Biochemist: The target is a BON domain protein from Thalassoglobus: MPNAISHETSTSKDLVRRVCRAITELGYPEHSSVKCESDGSTVTLNGKLSSFYLLQIAQAIAMEVPGVRTVVNKIEVCGKSRKSRWY

The starting binder is a nanobody of 119 residues: QVQLQESGGGLVQSGGSLRLSCAASRNSSRISPNGWYRQAPGNQRELVASIYGDGLIIYVDSVKGRFTISRDIAENTVYLQMNSLNPEDTAVYYCKGIDQPGITTTLYWGKGTQVTVSS

In silico complex, binder last:
Amino acid sequence: MPNAISHETSTSKDLVRRVCRAITELGYPEHSSVKCESDGSTVTLNGKLSSFYLLQIAQAIAMEVPGVRTVVNKIEVCGKSRKSRWY
Amino acid sequence: QVQLQESGGGLVQSGGSLRLSCAASRNSSRISPNGWYRQAPGNQRELVASIYGDGLIIYVDSVKGRFTISRDIAENTVYLQMNSLNPEDTAVYYCKGIDQPGITTTLYWGKGTQVTVSS
């Protein structure tokens, strides 16, 4: 007799929600513009950010979410000043 | 099959120092060690420090001024110098490495090294 005691695991939509939440919970306002998609354990990031620093943070956070093995980073960096650093 | 190998963990008294190192194995020369994360029991894994190819370095606030990340590109090795350790730094420290063909980044983790700071 088969036992039907099983619990559904996370779906791609659930993984996307968790990734996007993790990225935005860091509190960088620009990260709210990052869009996430998933296919299995691969997450694709889209959007526009003003710096490579913000892009790298979003990628690093996505890689920390349970269930993510690979990140495809399609985020564009726009408007960054590469020469002006006051501090 | 271990692609990243950490070393340098151990037991140290509060106020002490440790230096962690992480190298990619020769079979994994495409993997670039670039960071350290840590996980204390009952907590989620957290970023400690990352170093990027353009020289950008990021630290979590709780370690700024005490920890220094550095990289030996020729040896494909990343280091974490940890000074002024306190018991809250007790955790398993994981090396993070990345393999980045094009726009795709795949994350690899080391097995971790225990750091224990006694009072």

Where is the site?

Structural biologist: It spans the target's helical residues L26, Y53, Q56, I57, Q59, A60, I61, M63 and E64, a strand from T70 to N73, and loop residues V68, R69 and K74. Numbering runs sequentially along each chain, without an antibody scheme. All structures and outcomes here are computed, not measured.

Biochemist: The first round swaps in I103V and T106A, in the binder's CDR3. How does that variant bind compared with the start?

Structural biologist: It is predicted to bind more weakly. Neither design is placed reliably on the target, so contacts cannot explain why. The starting design remains the current lead.

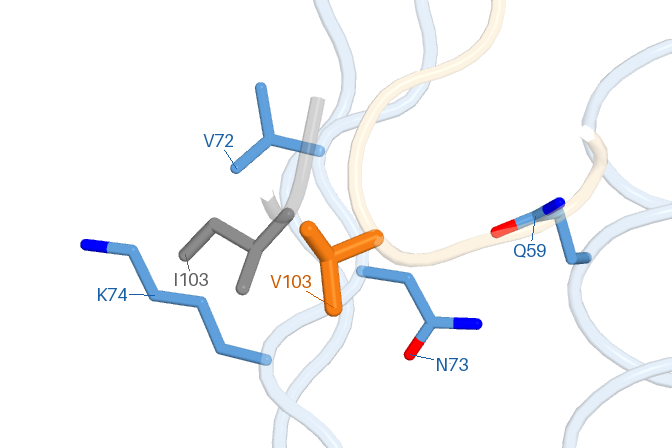
Binder swap I103V near target Q59, V72, N73 and K74, with the old side chain gray, the new one orange and target residues blue. The close-ups each come from a single predicted structure, whose polar contacts are dashed; the description keeps to bonds found in a majority of the models.

Biochemist: True or false: with L107S in CDR3, the binder no longer binds as well as the current lead.

Structural biologist: False; it is predicted to bind better. With leucine, the binder's placement is uncertain. Serine hydrogen-bonds to target R69 through both its backbone and its hydroxyl, suggesting that a small polar residue suits this loop. L107S is kept.

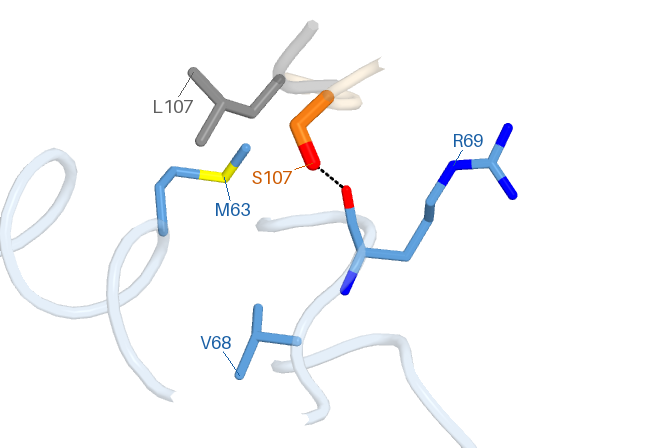
Binder swap L107S beside target M63, V68 and R69.

Biochemist: Is D54F, in CDR2, harmful or helpful to the complex?

Structural biologist: Helpful, by a large predicted margin. Aspartate only grazes target Q56, whereas phenylalanine rests against Y53, Q56, I57 and A60. The ring probably covers a largely nonpolar helix surface that a carboxylate suits poorly. D54F carries forward.

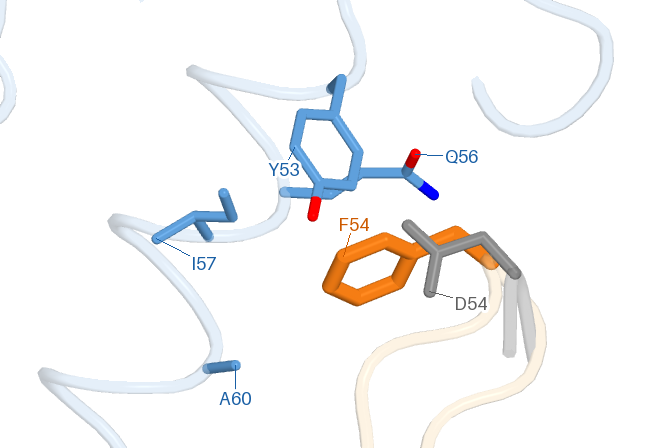
Binder swap D54F against target Y53, Q56, I57 and A60, with the old binder superimposed on the new placement.

Biochemist: With S50K in CDR2 and Q100D in CDR3, is the binder tighter or looser?

Structural biologist: Far looser, in the prediction. Lysine replaces serine's hydrogen bond to target E64 with a salt bridge, and position 100 loses its faint contact with target Q59. Binder Y52 also loses its bond to E64, and binder I103 its packing against target N73. Lysine may crowd the groups around E64, but the swaps cannot be judged separately. Both are dropped.

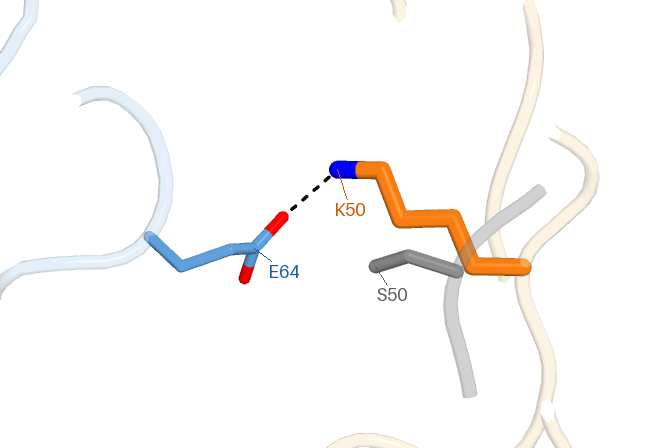
Binder swap S50K next to target E64.

Biochemist: Could K96S, in CDR3, weaken the interaction?

Structural biologist: Yes, it is expected to. Lysine forms a salt bridge with target E64, while serine makes no lasting contact. The hydrogen bond from binder Y37 to E64 goes too, as does binder I103's packing against target N73. A long, positive side chain seems useful here, and K96 stays.

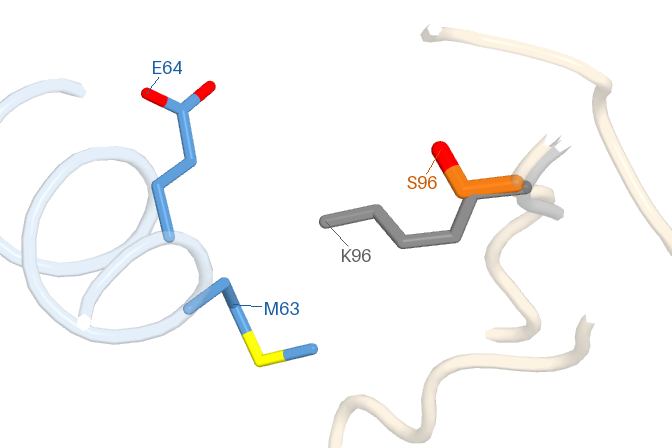
Binder swap K96S near target M63 and E64.

Biochemist: What does S107N do to the binder's affinity?

Structural biologist: It raises the predicted affinity. In the current lead, serine holds target R69 only backbone to backbone. Asparagine keeps that bond, lies against M63 and R69, and hydrogen-bonds to the backbone of M63 and V68. Its amide apparently reaches groups that serine cannot. S107N is adopted.

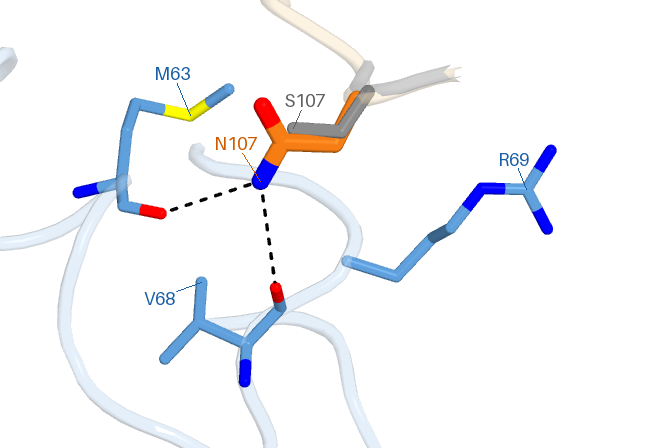
Binder swap S107N among target M63, V68 and R69.

Biochemist: How does the CDR3 variant T106E bind compared with the current lead?

Structural biologist: More weakly, as modelled. Threonine leans on target R69 and hydrogen-bonds to T70, while glutamate merely rests against T70. No salt bridge with R69 appears, so the charge seems to offer nothing for the lost contacts. T106 stays.

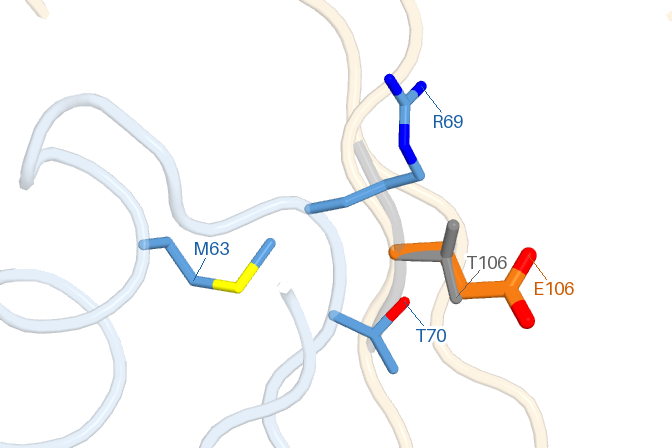
Binder swap T106E beside target M63, R69 and T70.

Biochemist: True or false: with Y52R in CDR2 and N107T, the binder no longer binds as well.

Structural biologist: True; it is predicted to bind far less well. Arginine trades tyrosine's hydrogen bond and packing with target E64 for a salt bridge. Threonine bonds to target R69 but gives up M63 and V68, and binder F54 slips off target I57 and A60. Either swap could be responsible, and neither is kept.

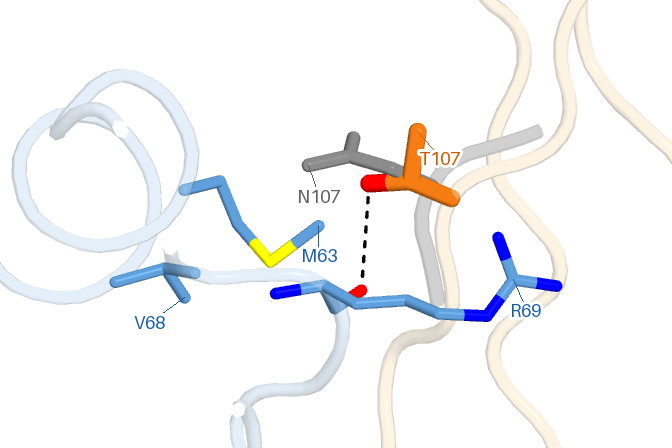
Binder swap N107T with target M63, V68 and R69.

Biochemist: Is Y52I together with N107R harmful or helpful?

Structural biologist: Very harmful, by the prediction. Isoleucine still meets target A60 but loses E64. Arginine keeps backbone bonds with target V68 and R69, yet loses M63 and brings its positive charge close to that of R69. Binder F54 shifts from target I57 and A60 to touch target F52. Lost bonds and repulsion may both contribute, and the current lead stands.

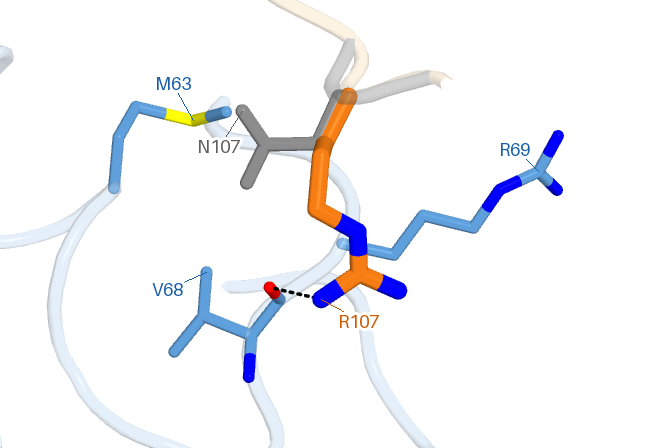
Binder swap N107R near target M63, V68 and R69.

Biochemist: Is the CDR3 variant I98L a tighter or a looser binder?

Structural biologist: Neither; computed affinity about matches the current lead. Both isomers only brush target M63. Binder Y52 gains a hydrogen bond to the backbone of target A60, without evident benefit. I98 stays.

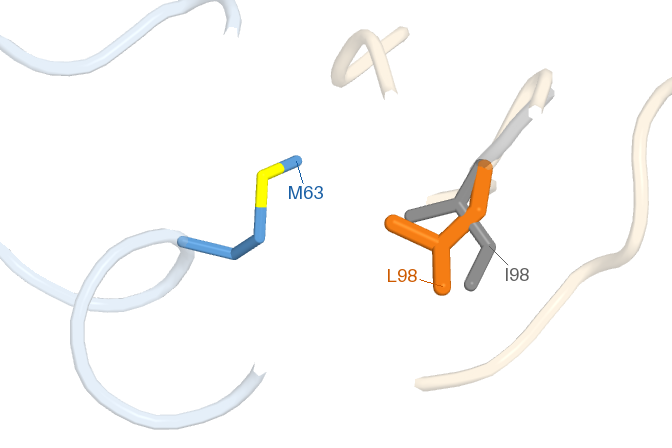
Binder swap I98L beside target M63.

Biochemist: Could N107F weaken the interaction?

Structural biologist: Yes, it is predicted to weaken it greatly. Phenylalanine still lies against target M63 and R69 and keeps the main-chain bond with R69, but it cannot hydrogen-bond to the backbone of M63 and V68. This lone swap suggests that asparagine's polar bonds matter more than added bulk. N107 stays.

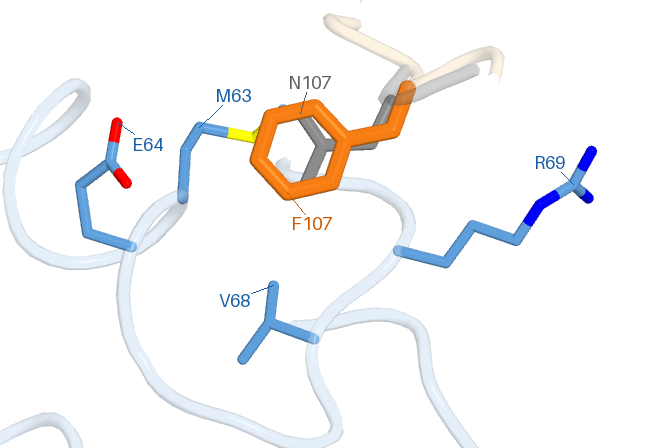
Binder swap N107F among target M63, E64, V68 and R69.

Biochemist: What does Y52K do to affinity?

Structural biologist: It sharply lowers the modelled affinity. Lysine makes a salt bridge with target E64, but tyrosine's packing against A60 and E64 disappears, and binder S50 loses its bond to E64. Charge pairing seems a poor substitute for a ring that both packs and presents a hydroxyl. Y52 is retained.

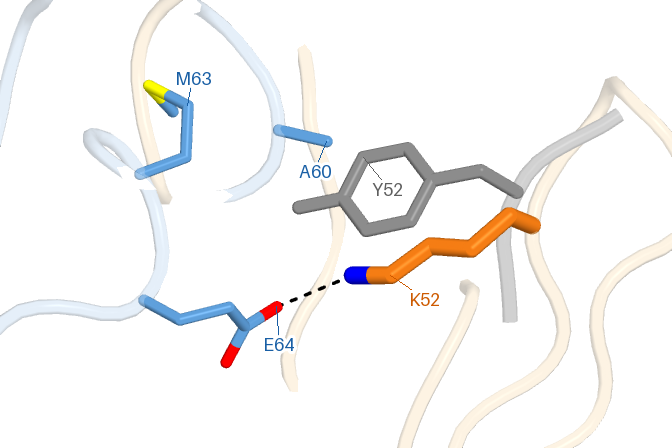
Binder swap Y52K near target A60, M63 and E64.

Biochemist: How does a variant with L56F in CDR2 and P101R in CDR3 compare with the current lead?

Structural biologist: It is predicted to bind more tightly. Leucine hardly reaches target A60, while phenylalanine settles against L26, I57, A60 and I61, a hydrophobic patch. Position 101 has no persistent target contact before or after. That points toward the ring, though no round isolates it. Both swaps carry forward.

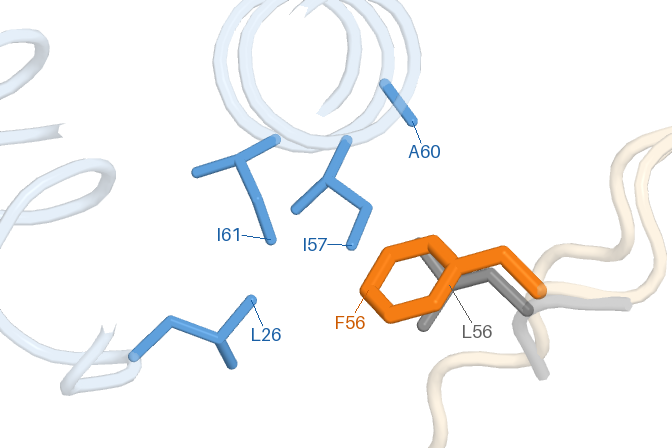
Binder swap L56F against target L26, I57, A60 and I61.

Biochemist: True or false: with F54M, the binder no longer binds as well.

Structural biologist: False; it is expected to bind about as well. Methionine loses target A60 but still covers Y53, Q56 and I57. A sizeable hydrophobic side chain therefore seems sufficient here, aromatic or not. The current lead keeps F54.

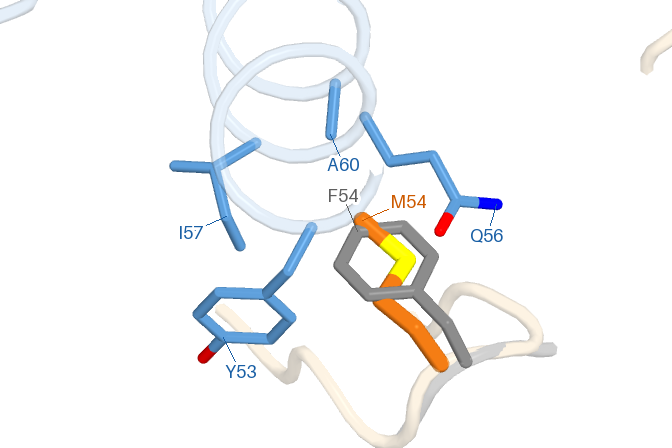
Binder swap F54M against target Y53, Q56, I57 and A60.

Biochemist: Is the CDR3 pair T104R and T106G harmful or helpful?

Structural biologist: Harmful, in the prediction. Arginine lies against target T70 and V72, where threonine only skims the strand. Glycine, however, gives up the hydrogen bond to T70 and close contact with R69. That loss may outweigh the gains, which include binder Y52 bonding to target A60's backbone and binder I103 meeting target K74. The effects are not separated, and both swaps are dropped.

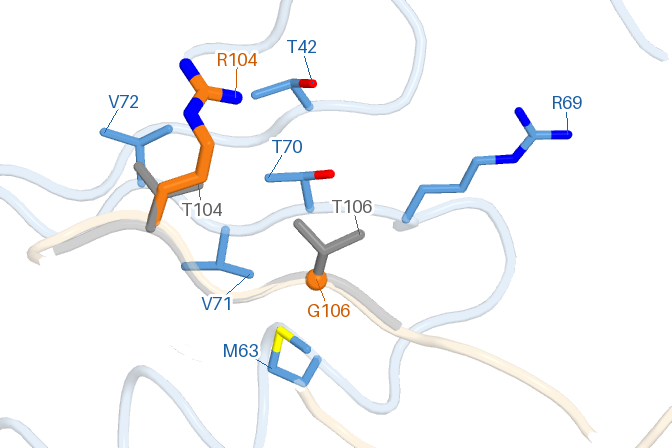
Binder swaps T104R and T106G near target M63, R69, T70, V71 and V72.

Biochemist: Is the I98F variant tighter or looser than the current lead?

Structural biologist: Neither; predicted affinity is about the same. Even the larger ring makes only glancing contact with target M63, so this position looks peripheral. Binder S50 loses its hydrogen bond to target E64 at no apparent cost. I98 remains.

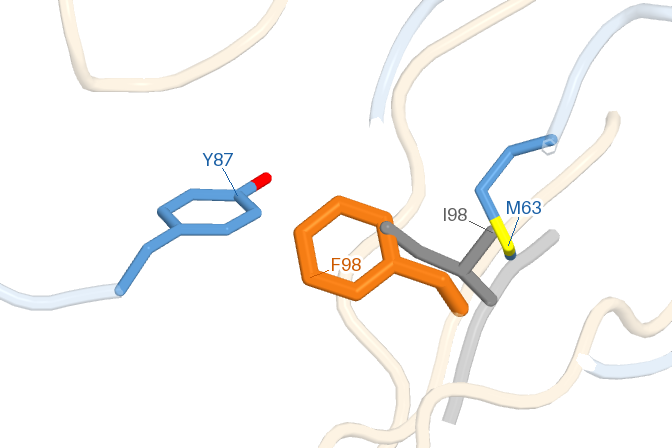
Binder swap I98F with target M63 and Y87.

Biochemist: Could S50E weaken the interaction?

Structural biologist: Yes, weaker binding is predicted. A hydroxyl that bonds to target E64 becomes a negative charge pressed against it. Binder Y37 and Y52 lose their hydrogen bonds to E64, and binder L47 loses contact with it. Repulsion is plausible, and since the earlier variant with lysine here also fares poorly, size may matter too. S50 stays.

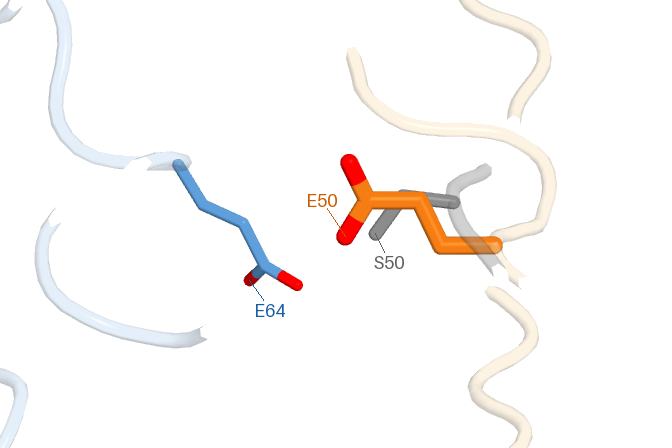
Binder swap S50E next to target E64.

Biochemist: What do F56V and N107M together do to affinity?

Structural biologist: They lower the computed affinity. Valine contacts target Y53 and Q56 instead of the L26, I57, A60 and I61 patch. Methionine preserves packing at 107 but lacks asparagine's bonds to the backbone of target M63 and V68. Binder Y52 gains contact with target M63, while binder F54 loses target I57. Both swaps plausibly cost something, and neither is kept.

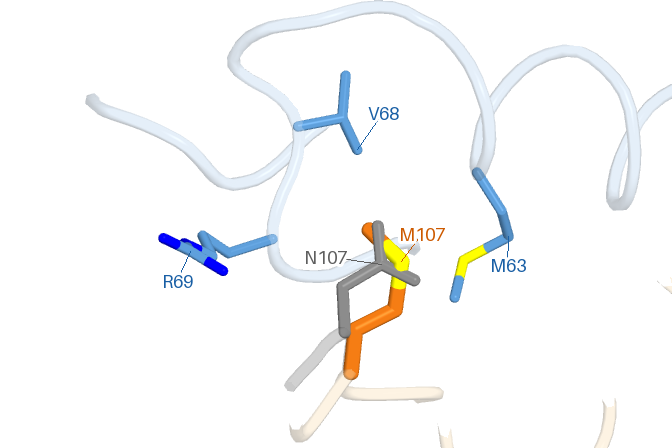
Binder swap N107M among target M63, V68 and R69.

Biochemist: How does the variant with I103V alone bind compared with the current lead?

Structural biologist: About equally, as modelled. Valine loses isoleucine's packing against target V72 and N73 but keeps the main-chain hydrogen bond with N73. Backbone pairing may count for more here than the extra carbon. I103 stays.

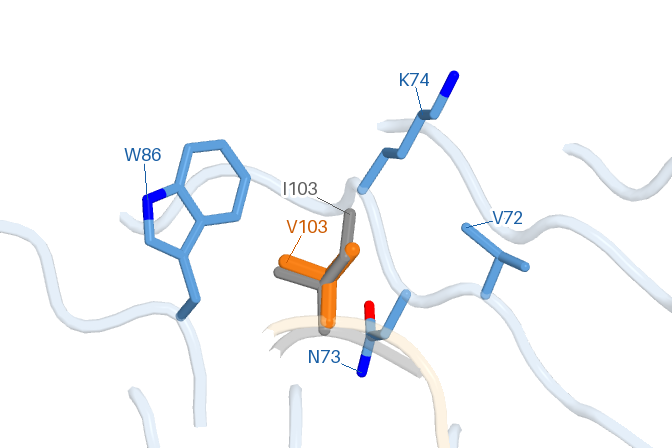
Binder swap I103V near target V72, N73, K74 and W86.

Biochemist: Which design comes out best overall?

Structural biologist: The one carrying D54F, L56F, P101R and L107N, the last reached by way of serine. It is predicted to bind far better than the start, with a confidently modelled interface. Its sequence is: QVQLQESGGGLVQSGGSLRLSCAASRNSSRISPNGWYRQAPGNQRELVASIYGFGFIIYVDSVKGRFTISRDIAENTVYLQMNSLNPEDTAVYYCKGIDQRGITTTNYWGKGTQVTVSS

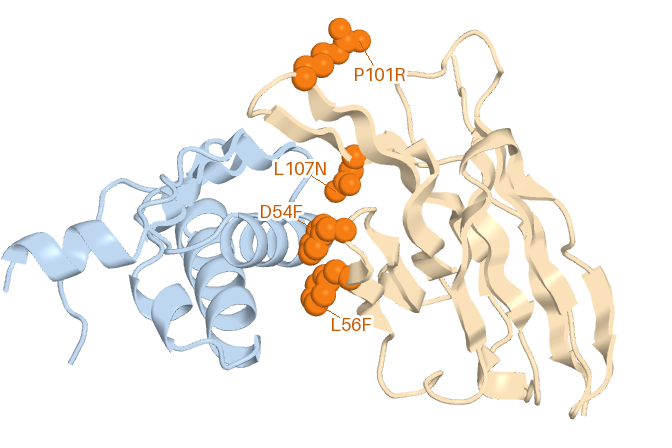
The whole final complex, with the target pale blue, the binder pale orange and side chains that differ from the start as orange spheres.

Biochemist: So what does this target want from a binder?

Structural biologist: On the target's helical face, the predictions favor large hydrophobic side chains from CDR2. Phenylalanine or methionine at binder position 54 covers target Y53, Q56 and I57. Phenylalanine at binder position 56 reaches target L26, I57, A60 and I61, although its benefit is inferred from paired swaps.

Around target E64, they favor hydroxyls from binder S50, Y52 and framework Y37, packing from framework L47, and a salt bridge from K96.

Along the target's strand and adjoining loop, they favor backbone pairing with CDR3: binder I103 with target N73, binder T105 with target V71, and binder N107 with target R69. Compact polar side chains add to this, with T105 bonding to target Q59, T106 to target T70, and N107 to the backbone of target M63 and V68. Binder positions 98 and 103 tolerate the hydrophobic swaps tried singly.

The predictions argue against acidic residues at binder positions 50, 54 and 106, a bulky nonpolar residue at 107, and the loss of K96. They also discourage adding positive charge at 50 or 52 simply because E64 is near: every such variant forms the salt bridge, loses other contacts and is predicted to bind far more weakly.